Mutations in a minibinder against a nucleotidyltransferase domain protein

The target was the polymerase beta nucleotidyltransferase domain-containing protein from Thermoanaerobacterium.

Target sequence: MSIVVHFIICSIKFIGEKYNDIDKMVIYGSRSRGDNRKTSDIDIAVYCKDGSHKGAIYCDLDDINTLLKLDIVFIDDNTDKKLLDNINRDGVII

Starting binder sequence: MSRDELERELAEAMRESVKGNPKRFRIMMIAAETGEYEVLRRRLDRYVLPEDRGLIDELISRLQN

The predicted pose of the binder on its target:
């Protein structure tokens, strides 16, 4: 794992620990499967207890100092089933 | 004006002001939907056109009561 990706993953873990509202954070997509390119997006699913801090969580994730694109989704009862299937199949809890 | 009407006006004002940057709009809408108005205020300088900040700030103030 590259130093850049390691820094990003550590930053995500720190944010996951910062907010009591966060149940878990899951990396999915090409990076969780290992078929990613070096420049691939980082797909992050965030599971919240009540969602009262989604704005702050999103801002903290968006502020991570990286050129890689973070694609952030909050999982709830309205989440697309195809997306849920992808996360459940490939996701890695962080 | 009702709370629902204020929320709709805020969403419309934000959509017009952050046009062309859907990520910024999504962040602001998430914060508004959760009632995180201080998060919204912190992003005004970075995300919102200067001429629209007054309107959006006033709408936030009315939502906060």
């Amino acid at each position: 794992m590259s130093i850049v990706v390691h820094f990003i993953i550590c930053s995500i873990k720190f944010i996951g620990e910062k907010y009591n509202d966060i149940d878990k954070m899951v990396i999915y997509g090409s990076r969780s499967r290992g078929d990613n390119r070096k420049t691939s997006d980082i797909d992050i699913a965030v599971y919240c207890k009540d969602g009262s801090h989604k704005g702050a969580i999103y801002c903290d994730l968006d502020d991570i100092n990286t050129l890689l694109k973070l694609d952030i989704v909050f999982i709830d009862d309205n989440t697309d089933k195809k997306l849920l299937d992808n996360i459940n199949r490939d996701g890695v809890i962080i | 004006m009702s709370r629902d009407e204020l929320e709709r006006e805020l969403a419309e004002a934000m959509r017009e002001s952050v046009k062309g940057n859907p990520k910024r709009f999504r962040i602001m809408m998430i914060a508004a939907e959760t009632g995180e108005y201080e998060v919204l205020r912190r992003r005004l300088d970075r995300y919102v056109l200067p001429e629209d900040r007054g309107l959006i700030d006033e709408l936030i103030s009315r939502l906060q009561n």

All structures and outcomes here were predicted, and none came from measurement.

The first trial applied K23->E, I27->V and V39->E to the starting binder, the initial baseline, and gave a predicted loss. Binder K23 had formed a salt bridge with target D62, I27 had packed against target Y58 and D62, and V39 against target G55 and A56. The variant could not be placed reliably, perhaps because E23 repelled D62 and E39 brought charge into a close packing contact.

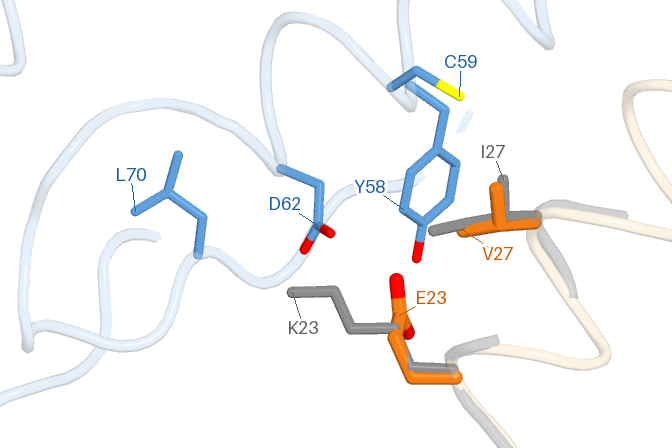
I27->V and K23->E overlaid on the baseline pose near target Y58 and D62, with old side chains gray, new ones orange and target residues blue. In every panel, a dashed line is a polar contact in that particular model; the description keeps to bonds found in a majority of the models.

Trial 2 combined R26->Q, E36->K and R43->M, also for a predicted loss. All three original side chains had hydrogen-bonded to the target backbone: R26 at I72, E36 at K54, G55 and A56, and R43 at C59. No dependable pose emerged. Lysine cannot accept hydrogen bonds as a carboxylate does, which may have contributed.

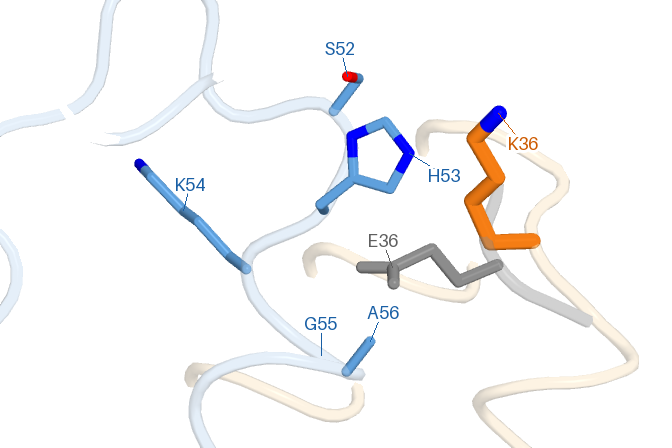
E36->K beside target K54, G55 and A56.

A predicted loss followed K23->G, R26->Q and E36->D in trial 3. Glycine removed the side chain that had paired with target D62, while aspartate kept the charge at binder position 36 but shortened its reach. Either could have mattered, though the new contacts were uncertain.

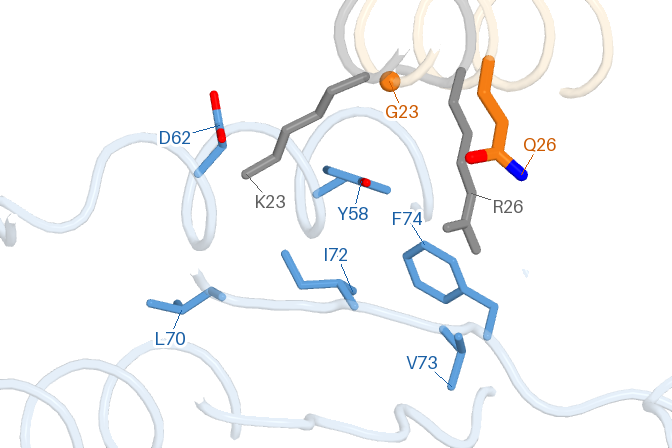
R26->Q and K23->G overlaid on the baseline pose near target Y58, D62 and I72.

In trial 4, K23->Y, T34->Q and E36->V produced a predicted loss. Binder T34 had only grazed target G51, S52 and K54. The poorly defined complex therefore seemed more likely to reflect the removal of the binder's K23 charge or E36 hydrogen bonds.

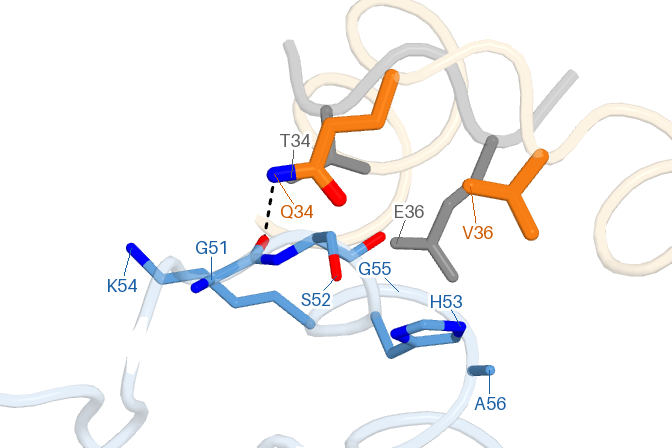
E36->V and T34->Q beside target G51 through A56.

Trial 5, with R26->K, R43->Y and R46->E, came out as a predicted loss. R43 and R46, on the binder's third helix, had both formed salt bridges with target D63. Neutralizing one and reversing the other plausibly turned attraction into repulsion, although no reliable pose was available to show it.

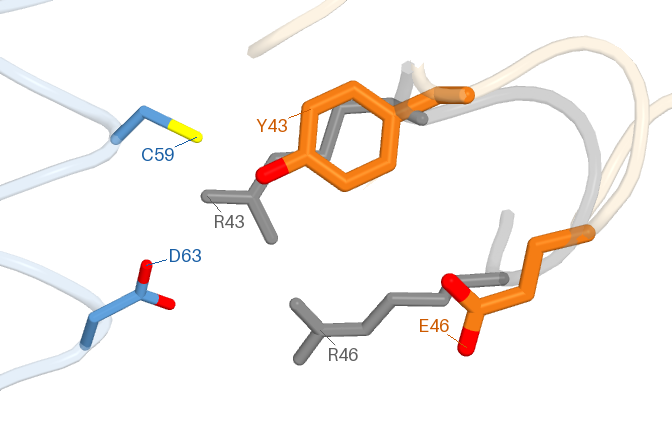
R43->Y and R46->E near target C59 and D63.

A31->Q, E36->K and R43->L brought a predicted loss in trial 6. Binder A31 had brushed target G55, where glutamine may have lacked room. The other mutations removed the binder's backbone-gripping carboxylate and a salt bridge to target D63, and the variant's placement was unresolved.

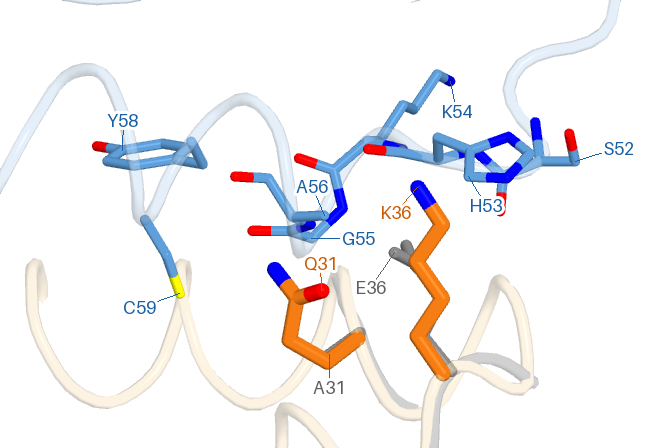
E36->K and A31->Q overlaid on the baseline pose near target K54, G55 and A56.

Trial 7 introduced K23->T, I27->V and L44->M, and a loss was predicted. Binder L44 had made no lasting target contact, whereas K23 and I27 had both rested on target Y58. The shorter threonine and valine may have left that ring poorly covered, but their positions could not be established.

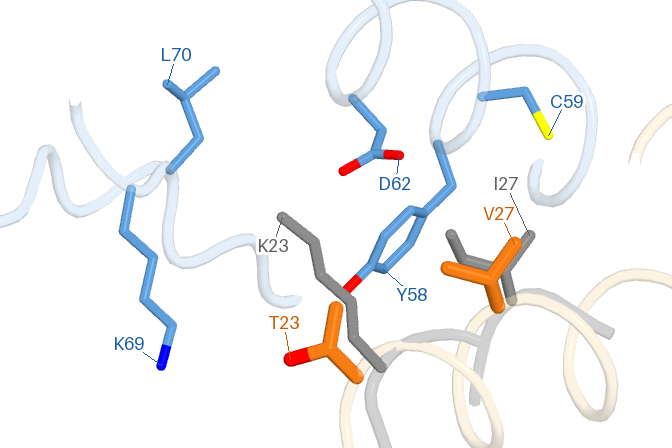
I27->V and K23->T near target Y58 and D62.

For R26->P and R46->P in trial 8, the result was a predicted loss. The arginines had supplied a hydrogen bond to target I72 and a salt bridge to target D63, respectively. Both sat in helices, which proline tends to disrupt, so damage to the fold could also explain the lack of a clear pose.

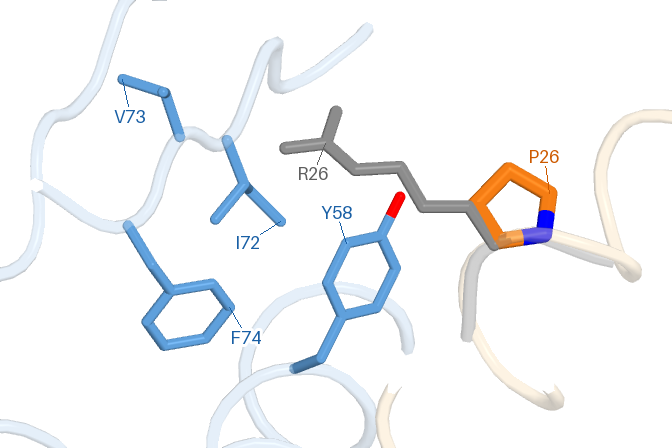
R26->P near target Y58, I72 and F74.

Trial 9 made K23->L, R26->F and R43->I, another predicted loss. Hydrophobic side chains replaced the binder's partners for target D62, D63 and the backbone of I72 and C59. No convincing complex formed, suggesting that extra nonpolar surface could not stand in for those polar bonds.

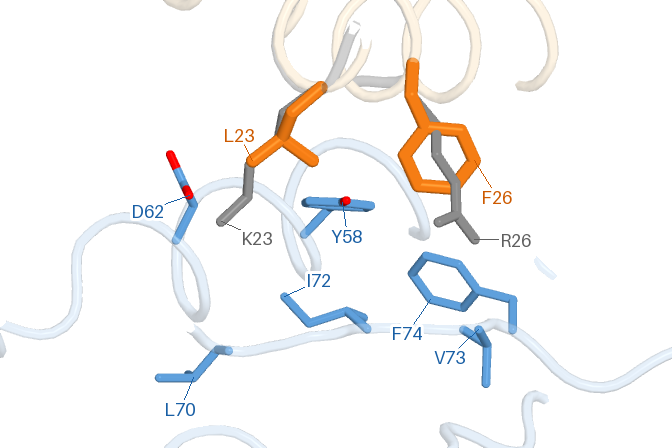
K23->L and R26->F overlaid on the baseline pose near target Y58, D62 and I72.

K23->I, R26->V and I27->N led to a predicted loss in trial 10, so the starting binder remained the baseline. The mutations removed polar groups that had reached target D62 and I72, and put an amide where isoleucine had met target Y58. This probably mismatched the surfaces, though the resulting geometry was unclear.

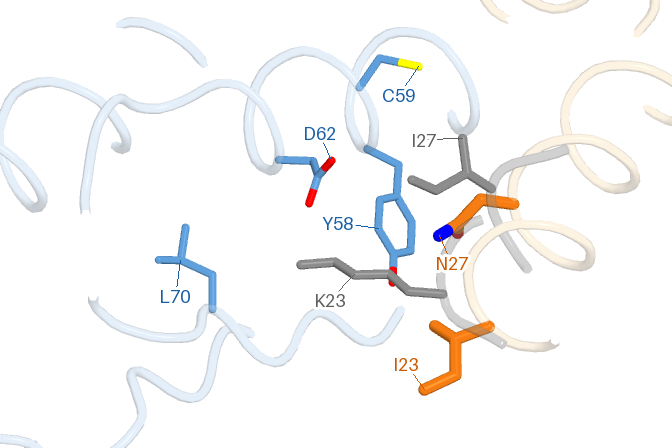
K23->I and I27->N overlaid on the baseline pose near target Y58 and D62.

Trial 11 combined K23->R, F25->L and L44->M for a predicted gain, and all three entered the baseline. Binder R23 kept the salt bridge to target D62, gave up lysine's packing on target Y58 and added a hydrogen bond to the backbone of target L70. Arginine's branched head can serve two partners at once, making it a plausible source of the gain. Binder positions 25 and 44 had no persistent target contact before or after, but an indirect contribution could not be excluded.

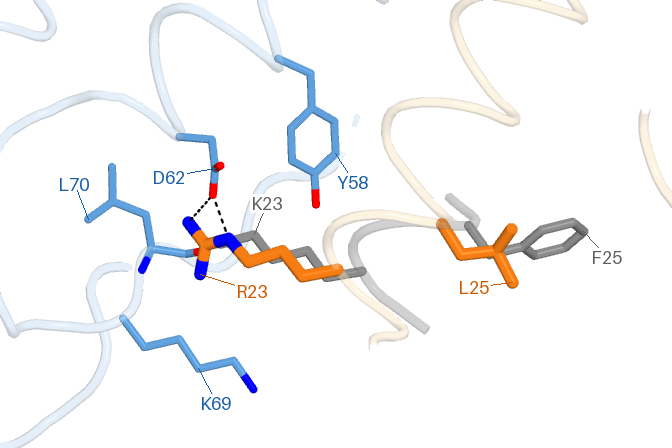
K23->R and F25->L, with target Y58, D62, K69 and L70.

R26->Y and I30->L, in trial 12, gave a predicted loss against this new baseline. Binder R26 had by then been resting on target Y58, and I30 on target K54, Y58 and F74. The variant found no trustworthy pose. Leucine is about as hydrophobic as isoleucine, so its different shape, or the exchange of arginine for a rigid ring, may have spoiled the fit.

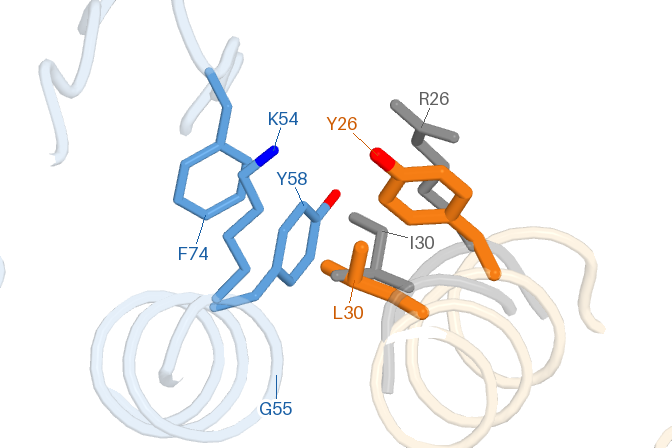
I30->L and R26->Y near target K54, Y58 and F74.

Trial 13 paired I27->K with V39->H, and the predicted loss was large. Binder I27 had covered target Y58 and D62, and V39 had fitted against the small target residues G55 and A56. The new contacts were undetermined, but a charged chain and a bulkier polar ring probably suited these sites poorly.

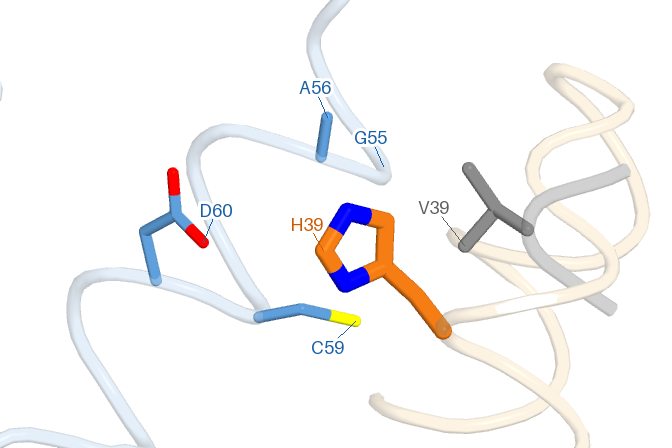
V39->H near target G55, A56 and C59.

With I27->V, I30->E and E36->D, trial 14 also showed a large predicted loss. Glutamate put a charge where binder I30 had touched the rings of target Y58 and F74, and the other mutations shortened two interface side chains. Without a credible pose or single mutants, these effects could not be separated.

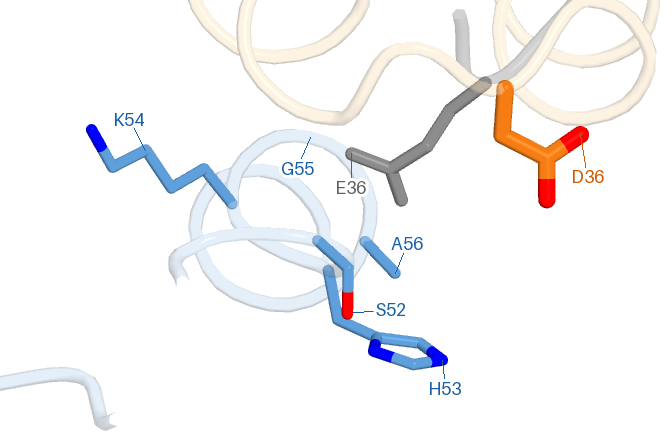
E36->D overlaid on the baseline pose beside target K54, G55 and A56.

Trial 15 introduced G20->N and L55->R, yielding a predicted gain, and both were kept. Neither binder position, in a loop and the fourth helix respectively, touched the target consistently before or after. Elsewhere, binder E36 began packing against target S52, and binder I30 lost its packing with target F74. These shifts did not clearly explain the gain.

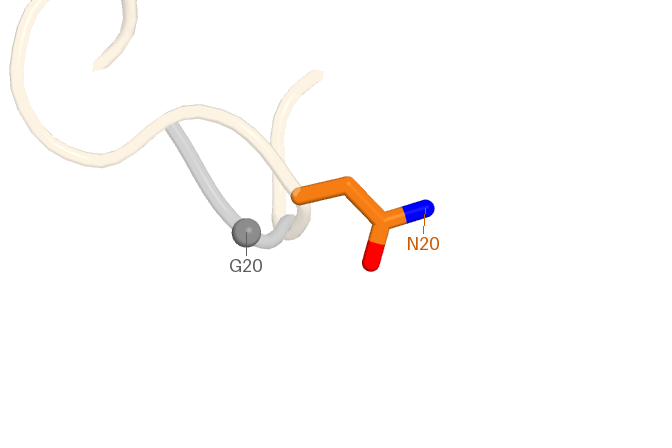
G20->N, with no target residue near enough to draw.

M14->A, D45->F and I56->V gave a large predicted gain in trial 16 and joined the baseline. These sites, in the binder's first, third and fourth helices, had no sustained target contact in either form. Binder R23 shifted its packing from target D62 to Y58 while keeping its salt bridge, binder R43 added a salt bridge to D62, and binder E36 stopped packing against target S52. The mutations may have adjusted how the helices presented these side chains, but none was tested alone.

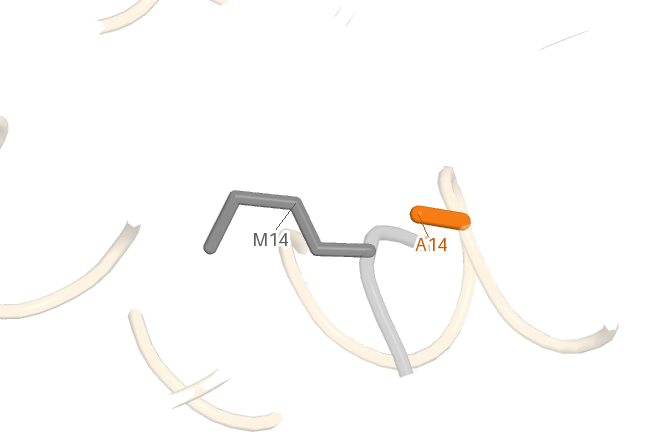
M14->A, with the old binder overlaid on the new pose and no target residue near enough to draw.

Trial 17 paired A31->G with E36->D and resulted in a large predicted loss, leaving the baseline unchanged. Binder A31 had lightly touched target G55, while E36 had hydrogen-bonded to the backbone of target K54 through A56. The variant's pose was uncertain. Aspartate may have fallen short of that backbone, and glycine may have loosened the binder's second helix.

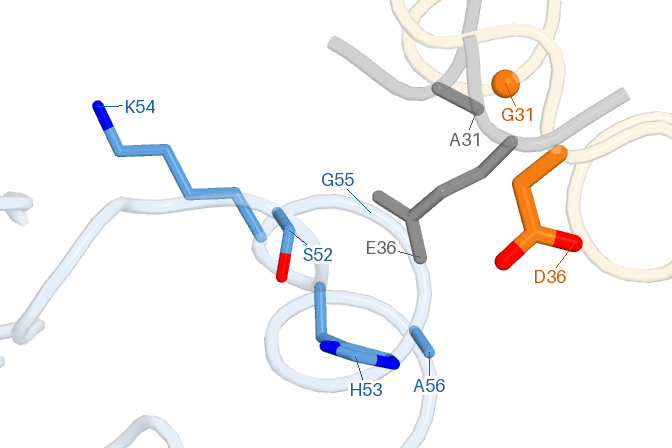
E36->D and A31->G beside target K54, G55 and A56.

The best design came from trial 16 and was a large predicted gain over the start, with a confidently modelled interface. It carried M14->A, G20->N, K23->R, F25->L, L44->M, D45->F, L55->R and I56->V.

Final binder sequence: MSRDELERELAEAARESVKNNPRRLRIMMIAAETGEYEVLRRRMFRYVLPEDRGRVDELISRLQN

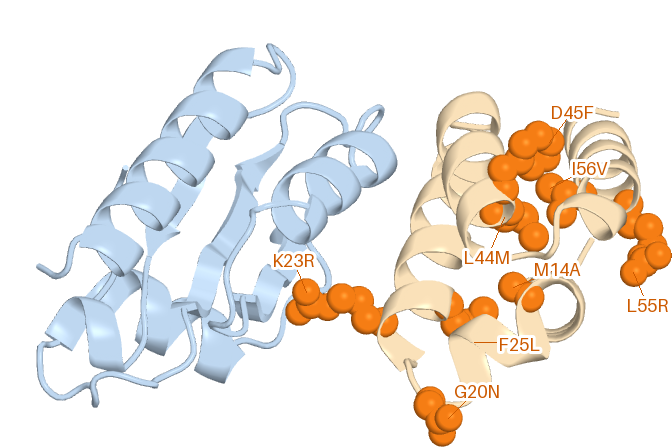
The whole final complex, with the target pale blue, the binder pale orange and side chains that differ from the start as orange spheres.

The predictions favored positive side chains facing target D62 and D63, supplied by binder R23, R43 and R46, with R23 and R43 also bonding to the target backbone. They favored branched nonpolar residues alongside: binder I27 and I30 against target Y58, and binder V39 against target G55 and A56. Binder T34 packed against target K54, and the loop glutamate, binder E36, held the backbone of target K54 through A56. Every variant that replaced E36 lost ground, even with aspartate, though always in company with other mutations.

The predictions disfavored combinations that removed the positive charges, shortened the packing residues or made them polar, or put proline in the helices. Every gain preserved the chemistry of the interface and included mutations outside it, which made such positions the more promising place for further change.